Engineer: One glutamate stands out on this target, U-box domain-containing protein 12: an acidic side chain on a helical surface that is otherwise largely greasy or polar. The binder is a nanobody, and both chains are numbered sequentially from their first residue.
Target: METIYHLNSMILSPSSPETSRLTSSLVCSLAMLDKNKAKFAVAGTIQLLIKALSGPRSLAYHHLLSSLTELVQFHGNRTVAIRSGVVPVLINIVESADGEDLAGTSLAVLCLLARFDEGLNALRKTDHVMSLMVNVLKRRCMFSKEGAAEILLRLFDESEGCMTDALMLPDFSTVLADLSVRGSAKA
Starting nanobody: QVQLQESGGGLVQPGGSLRLSCAASGSIFIMSIEGWYRQTPGNQRELVATIRLAGITFYADSLKGRFTISRENAENTVYLQMNSLKPEDTAIYYCKYESLDAAYDDDGYWGQGTQVTVSS

Backbone model:
Amino acid sequence: METIYHLNSMILSPSSPETSRLTSSLVCSLAMLDKNKAKFAVAGTIQLLIKALSGPRSLAYHHLLSSLTELVQFHGNRTVAIRSGVVPVLINIVESADGEDLAGTSLAVLCLLARFDEGLNALRKTDHVMSLMVNVLKRRCMFSKEGAAEILLRLFDESEGCMTDALMLPDFSTVLADLSVRGSAKA
Amino acid sequence: QVQLQESGGGLVQPGGSLRLSCAASGSIFIMSIEGWYRQTPGNQRELVATIRLAGITFYADSLKGRFTISRENAENTVYLQMNSLKPEDTAIYYCKYESLDAAYDDDGYWGQGTQVTVSS
């Protein structure tokens, strides 16, 4: 716990860019251990990560996002993240064109959260999510397209114009077939 | 079902290099983390390298600087570049895919393994 509180103090106010990167890397390494995931949540680390991710891009940004992905693997931490406003922050990352890895990772977390009513409702409250997902389907990264397609399907409202546009894209049918095979494993 | 096909193992002299490949097919989860593990007889599998969802890599300390993990998303393939190989690197190497949505007890998907042998 003392180590976690020390690391937390450095997330928002690092003494240098190098210290910021090392701190976030250490948080990510420790968050990989299941025994630490709840401890980070109790210490308020999830809220600090979300706040840092809503700020300017930095050398630590990939490690901050990776730390978040490790922590939300713990089911109890997903609710904390949703209630701390993670969904709009992740949507903002997807909207920016800074990097396909960041967008894909953000979409993967959004897909995970969308499996909960609370996370799906947070997505519904976020403006332009459907049109953003259609735009992601036009990008080159297949990992991002798969995440976008899943979100579109979970948010589906009959006869949506965005869904019609998605159906015209060449890769959407391929992604839907892959998702159907995964789902049909239960049949 | 996810199928993992490792390749690139074999016999190599000390100081040599190998590149392992792990191609994934079937019902692949979009929320997966990839890694390479190795196992010697009588021992548990140990982590060699992992690439996390955000592209951040981690390596076992004993291997630092000799091995590089990378991912080719277009081919659903993960690579392990192994340089400056030593006899103690002799092991069966396994790739692993694990889902972010997995329960704590879920072990993910493992390949069948590829043998790496380093001897003169």
What does the starting design do with that glutamate?

Analyst: The glutamate is target Glu70, and binder Arg52, in CDR2, forms a salt bridge with it while packing on target Met32. Everything here, structures and outcomes alike, is computed; nothing has been measured. Around that contact, CDR2 residues Leu53, Ile56 and Phe58 pack on the target's helices. CDR1 places Ile30 and Met31 near target Cys111 and Ala108, and CDR3 adds Leu100 against Gln73 and Asp101 in a salt bridge with Arg115.

Engineer: The first step tests that arginine directly, with Arg52Tyr. How does it fare?

Analyst: Predicted affinity falls sharply, so the parent stays as it is. Arg52 gave the parent its salt bridge with target Glu70 and its packing on Met32. The tyrosine variant has no reliably predicted pose, so there are no new contacts to read. A likely reason is charge: tyrosine is bulky enough to fill space but cannot pair with an acid as arginine does.

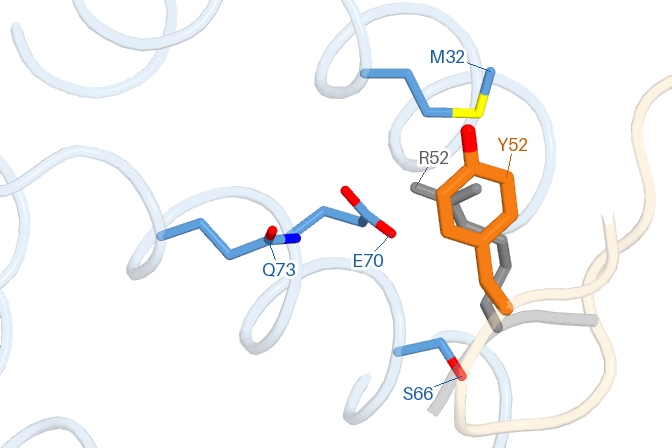
Close-up of Arg52Tyr, with the old side chain gray, the new one orange and target residues Met32, Ser66, Glu70 and Gln73 blue. Here and below, any dashes link polar atoms that lie close in one sampled model; the text follows the consensus of the predictions, so the two can differ.

Engineer: Next is Ile56Leu, also in CDR2. Does moving one branch of a greasy side chain matter?

Analyst: It is predicted to be neutral, and the parent is kept. Ile56 packed on target His62, His63 and Ser66, whereas Leu56 keeps only Ser66. The pose shifts, though, and Met31 gains Phe143 while losing Leu112. The two side chains are equally greasy and similar in size, which may be why little changes overall.

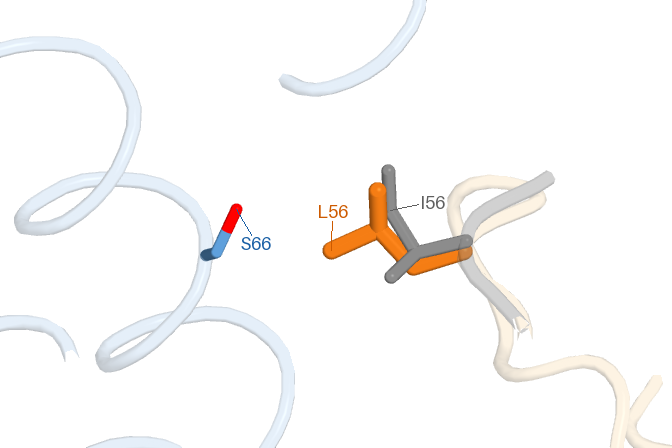
Close-up of Ile56Leu, the old binder laid onto the new pose, with target Ser66.

Engineer: This step pairs Phe29Gln in CDR1 with Leu53Phe in CDR2. What do the predictions say?

Analyst: The pair ranks far lower, and the parent remains. Phe29 made only slight contact with target Arg182, while Leu53 packed on Thr69, Thr105 and Ala108 and its backbone hydrogen-bonded to Thr105. The new pose is too uncertain to interpret. Phenylalanine may be too large for the space leucine filled, but the pair doesn't show which replacement does the harm.

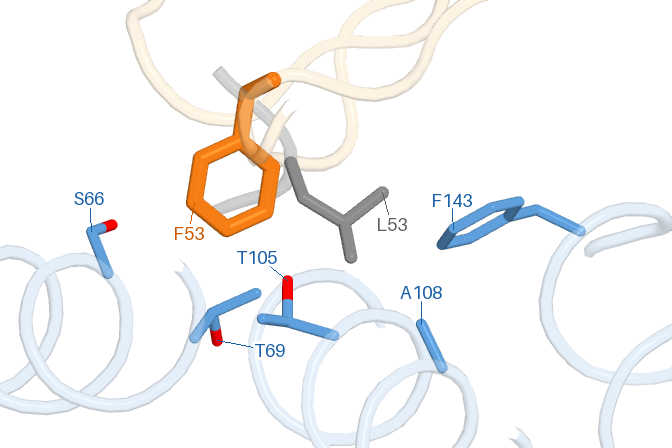
Close-up of Leu53Phe, with target residues Ser66, Thr69, Thr105, Ala108 and Phe143.

Engineer: Leu53Phe returns, now joined by Phe58Asn, again in CDR2. Is the result any different?

Analyst: No, this pair also underperforms badly in silico, and the parent is unchanged. Besides the Leu53 contacts, it puts at risk Phe58's packing on target Cys28, Ser29 and Met32. No dependable pose emerges here either. Asparagine is smaller and polar, so it probably covers that greasy patch poorly, though the blame can't be divided between the two.

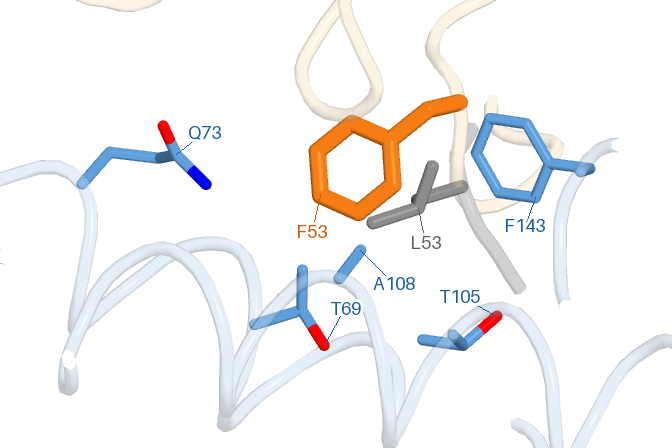
Close-up of Leu53Phe, with target residues Thr69, Gln73, Thr105, Ala108 and Phe143.

Engineer: Now Met31Leu in CDR1 plus Ala102Gly in CDR3. Where does that land?

Analyst: It outperforms the parent in silico and becomes the new parent. Met31 packed on target Ala108 and Leu112; Leu31 packs on Ala108 and Cys111. Residue 102 has no steady target contact before or after. Leucine keeps the greasy character in a more compact shape, which may help, but the gain belongs to the pair, and the pose also shifts.

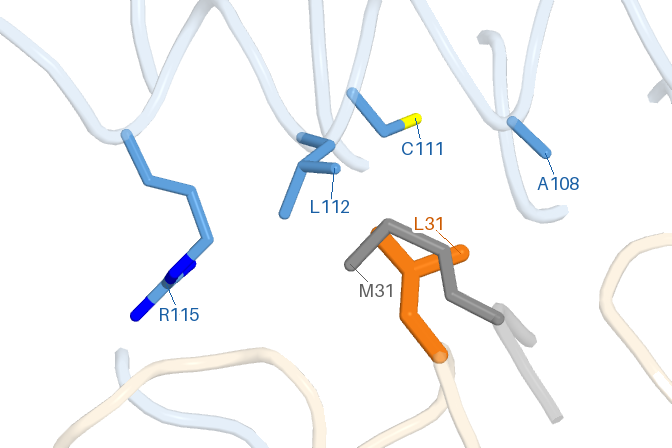
Close-up of Met31Leu, with target residues Ala108, Cys111, Leu112 and Arg115.

Engineer: From that parent, Ser27Ala and Phe29Tyr go into CDR1 together. Up or down?

Analyst: Neither: predicted affinity is about level, and the parent stays. Residue 27 only brushes the target around Arg182 in both versions. Phe29 packed on target Arg115, while Tyr29 makes just light contact with Phe143, Glu146 and Arg182. Ile30 gains packing on Gly147 as Leu31 loses Ala108, so small gains and losses may cancel.

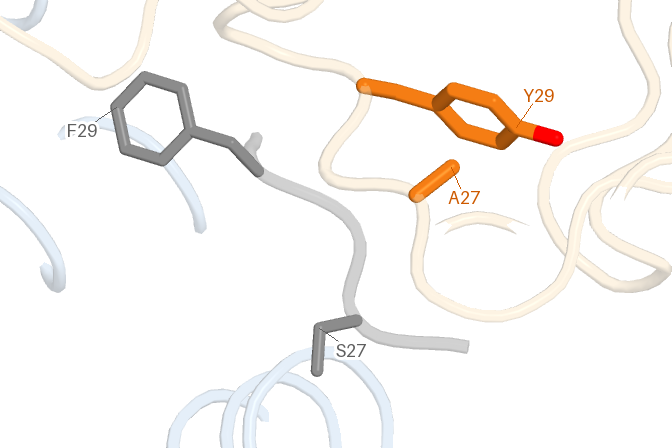
Close-up of Ser27Ala and Phe29Tyr, the old binder laid onto the new pose; no target residue is close enough to be drawn.

Engineer: Arg52 comes up again, this time as Arg52Lys, with Ile28Leu in CDR1. Does keeping the positive charge suffice?

Analyst: The pair is predicted to be deleterious, and the parent holds. Lys52 keeps the salt bridge with target Glu70 but loses the packing on Met32 and sits close to Lys37, a like charge that may repel it. Meanwhile residue 28 gives up a backbone-to-backbone hydrogen bond with Arg182 for packing on Glu146. Either replacement could be responsible.

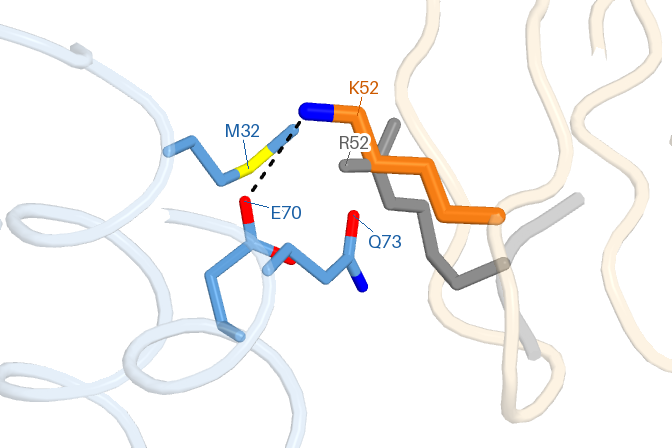
Close-up of Arg52Lys, with target residues Met32, Glu70 and Gln73.

Engineer: Next, Ile33Leu in CDR1 and Leu100Pro in CDR3. What happens?

Analyst: Computed binding drops a long way, so the parent is retained. Ile33 only grazed target Gln73, and Leu100 packed on that same residue. The model doesn't settle on a pose for the variant. Proline restricts the backbone, so it may disturb the CDR3 loop, but the step doesn't separate it from Ile33Leu.

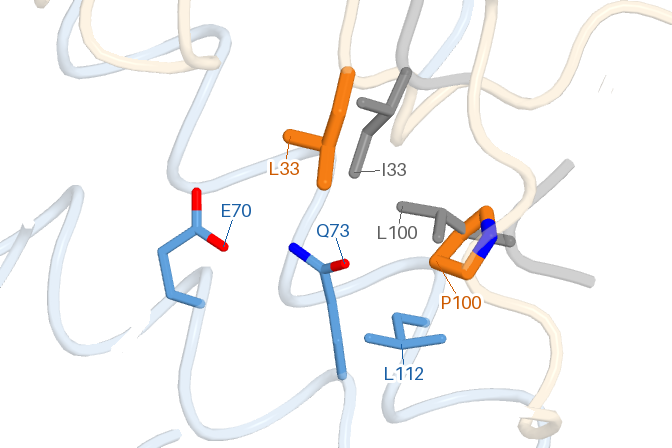
Close-up of Leu100Pro and Ile33Leu, with target residues Glu70, Gln73 and Leu112.

Engineer: Ser27Gln in CDR1 now joins Phe58Met in CDR2. Can methionine stand in for the phenylalanine?

Analyst: The combination ranks lower, and the parent is kept. Phe58 packed on target Cys28 and Met32, and Met58 holds only Met32. Residue 27 touches Arg182 and Gly183 lightly either way. New packing by Asn76 on Arg182 and Tyr104 on His75 doesn't make up the difference. Losing the broad aromatic ring is a plausible cause, though not an isolated one.

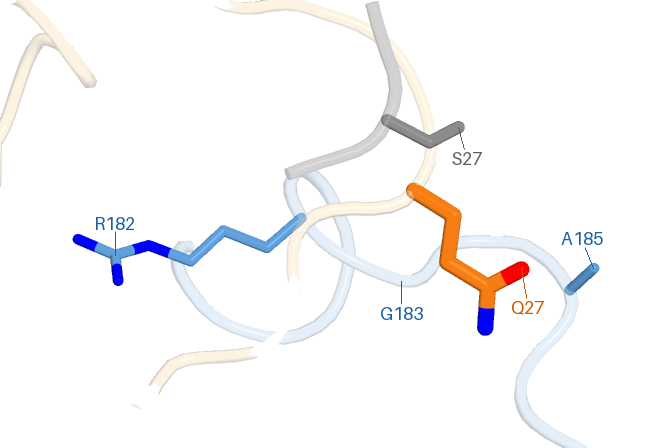
Close-up of Ser27Gln, with target residues Arg182, Gly183 and Ala185.

Engineer: A single replacement follows, Leu31Trp in CDR1. Does a much larger side chain pay off?

Analyst: It is predicted to be neutral, and Leu31 stays in the parent. Leu31 packed on target Ala108 and Cys111. Trp31 keeps both, adds Phe143, Glu146 and Gly147, and hydrogen-bonds to Glu150. The contacts alone would suggest a gain, so they don't explain this result.

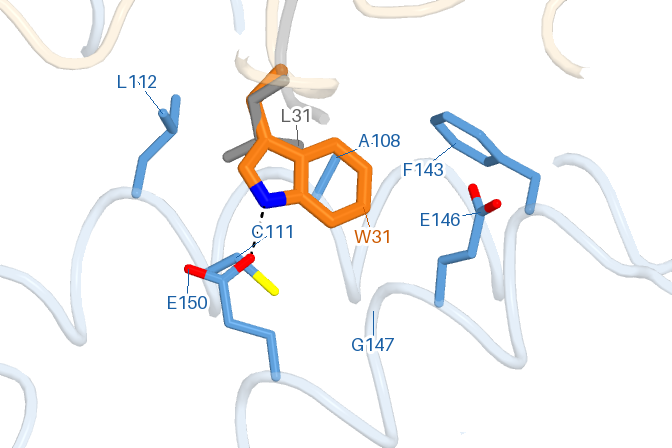
Close-up of Leu31Trp, with target residues Ala108, Cys111, Leu112, Phe143, Glu146, Gly147 and Glu150.

Engineer: Arg52Tyr is back, coupled with Phe29Thr in CDR1. How does this parent take it?

Analyst: Predicted affinity collapses, and the parent is untouched. At stake are Arg52's salt bridge with target Glu70, its packing on Met32, and Phe29's packing on Arg115. The variant's placement is not trustworthy enough to describe. Loss of the positive charge is again a likely factor, since Arg52Tyr alone also ranked far lower; what Phe29Thr adds is unclear.

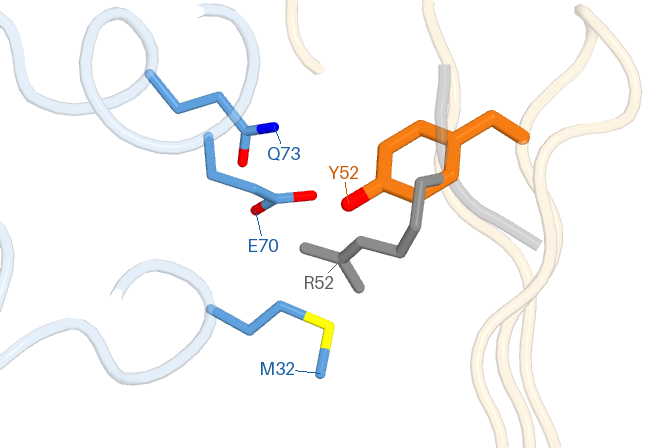
Close-up of Arg52Tyr, the variant laid onto the earlier design's pose, with target residues Met32, Glu70 and Gln73.

Engineer: Two CDR2 replacements come next, Ala54Arg and Phe58Glu. What is the verdict?

Analyst: They rank far lower together, leaving the parent in place. Ala54 packed on target Thr105 and Phe143, and Phe58 on Cys28 and Met32. With no confident prediction of the new interface, the cause has to be inferred: a long charged side chain replaces a small one, and an acid replaces a greasy ring. Either could be costly.

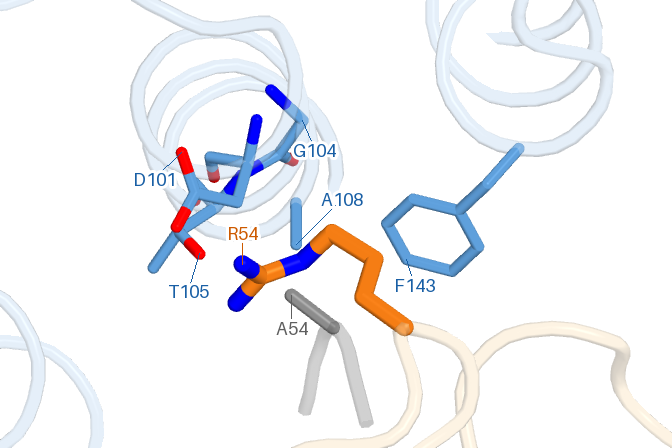
Close-up of Ala54Arg, the variant laid onto the earlier design's pose, with target residues Asp101, Gly104, Thr105, Ala108 and Phe143.

Engineer: Ile30Gly in CDR1 and Ile56Thr in CDR2 both remove greasy bulk. Does the interface tolerate that?

Analyst: The pair is predicted to be beneficial and becomes the parent. Ile30 loses its packing on target Glu146 and Leu179, and Gly30 has no steady contact. Ile56 packed on Ser66; Thr56 packs on Cys28 and His63 and hydrogen-bonds to His63 and Ser66. The pose shifts too, bringing Phe29 onto Ala108 and Cys111 and Ser27 into a hydrogen bond with Glu146. Threonine's polarity suits its neighbors, but the credit is shared.

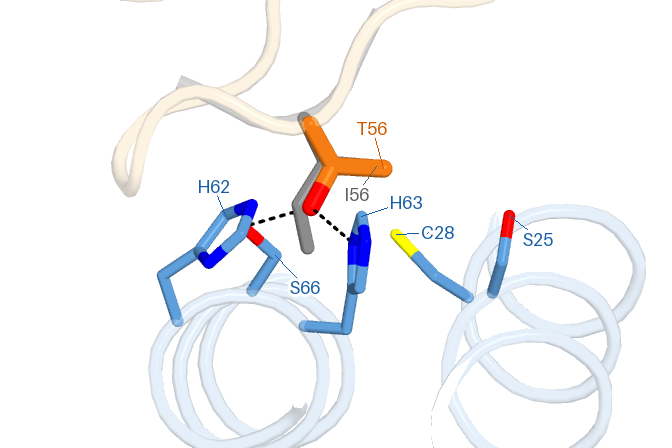
Close-up of Ile56Thr, the old binder laid onto the new pose, with target residues Ser25, Cys28, His62, His63 and Ser66.

Engineer: Now a lone CDR1 replacement, Ile28Thr. Is it worth carrying forward?

Analyst: Yes, computed binding goes up, and Thr28 enters the parent. The direct contacts explain little, because residue 28 only skims target Phe143 before and after. Elsewhere, Leu53 trades Thr69 for Phe143, and Ala54's backbone hydrogen bond moves from Ser66 to Thr105. Threonine may simply suit a lightly buried position better than a greasier isoleucine.

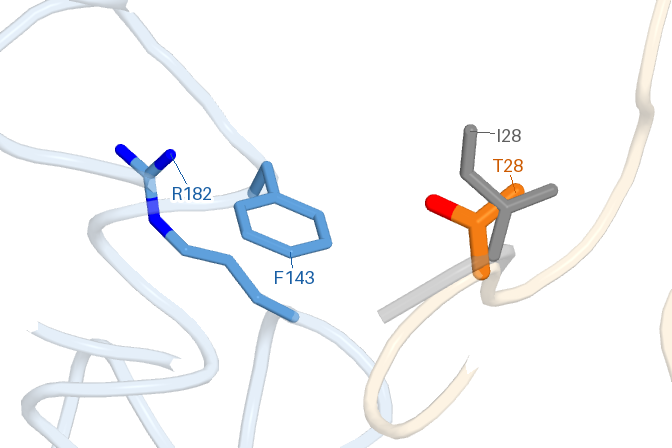
Close-up of Ile28Thr, with target residues Phe143 and Arg182.

Engineer: Thr28Asp and Phe29Tyr follow, side by side in CDR1. What does the model make of them?

Analyst: The pair is strongly deleterious by prediction, so the parent stands. Asp28 packs on target Lys186, and Tyr29 packs on Ala187, whereas Phe29 had packed on Cys111, Glu146 and Gly147. As the pose shifts, Ser27 loses its hydrogen bond with Glu146, Leu53 loses its contacts with Thr105, and Arg52 comes close to Lys37. Adding a negative charge may have helped displace CDR1, but the pair leaves that open.

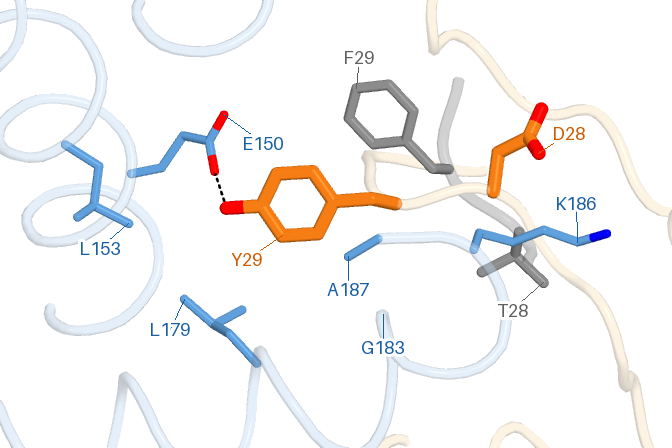
Close-up of Phe29Tyr and Thr28Asp, the old binder laid onto the new pose, with target residues Glu150, Leu153, Leu179, Gly183, Lys186 and Ala187.

Engineer: Leu53Ser in CDR2 is combined with Asp101Glu in CDR3. Does this one move the ranking?

Analyst: Hardly; it is predicted to be neutral, and the parent is kept. Leu53 packed on target Thr105 and Phe143; Ser53 packs on Thr69 and Thr105 and keeps the backbone hydrogen bond to Thr105. Binder Asp101 had a salt bridge with Arg78 and a hydrogen bond with His75, while Glu101 pairs with Arg115 instead. Preserving the acid's charge may help explain the small effect.

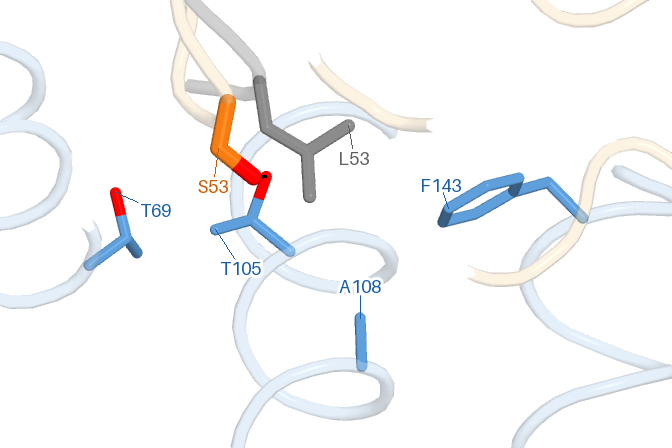
Close-up of Leu53Ser, with target residues Thr69, Thr105, Ala108 and Phe143.

Engineer: That was the last step. Which design stands?

Analyst: The parent that gained Ile28Thr. It combines Ile28Thr, Ile30Gly, Met31Leu, Ile56Thr and Ala102Gly, and it ranks far higher than the starting design, with a moderately confident predicted interface.
Final nanobody: QVQLQESGGGLVQPGGSLRLSCAASGSTFGLSIEGWYRQTPGNQRELVATIRLAGTTFYADSLKGRFTISRENAENTVYLQMNSLKPEDTAIYYCKYESLDGAYDDDGYWGQGTQVTVSS

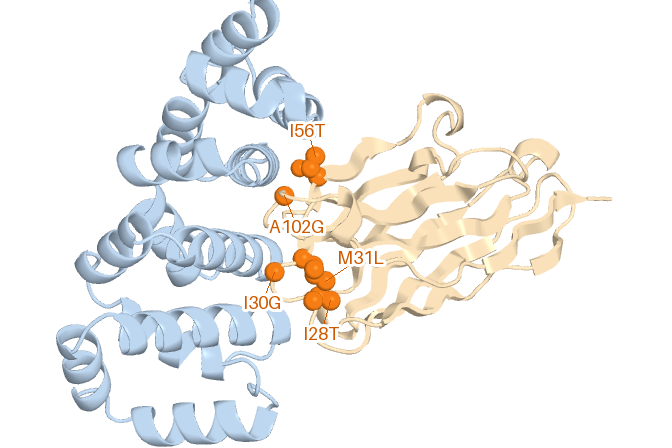
The whole final complex, with the target pale blue, the binder pale orange and the side chains that differ from the start shown as orange spheres.

Engineer: What does this target want from a binder?

Analyst: The predictions favor a CDR2-centered interface. Position 52 wants arginine, to pair with target Glu70 and pack on Met32: tyrosine alone ranks far lower, and lysine did worse in a pair. Position 58 favors phenylalanine against Cys28, Ser29 and Met32; asparagine, methionine and glutamate all came in losing pairs. Position 56 appears to suit a small polar threonine near His63 and Ser66, though its gain was shared, and leucine was neutral against isoleucine.

At 53, leucine works and serine seems tolerated, but phenylalanine appeared in two heavy losses. Position 54 probably wants something small, and a long charged side chain there is a risk.

In CDR1, threonine at 28 has the clearest support, having improved the ranking alone; aspartate there is suspect. Phenylalanine at 29 is the safer choice, since tyrosine was neutral in one pair and part of a large loss in another. Leucine at 31 is favored with some doubt, and tryptophan's extra contacts earned nothing. In CDR3, keep leucine at 100, avoid proline there, and keep an acid at 101, near target Arg78 and Arg115. Above all, counting contacts is not enough: charge, size and polarity have to fit the neighbors.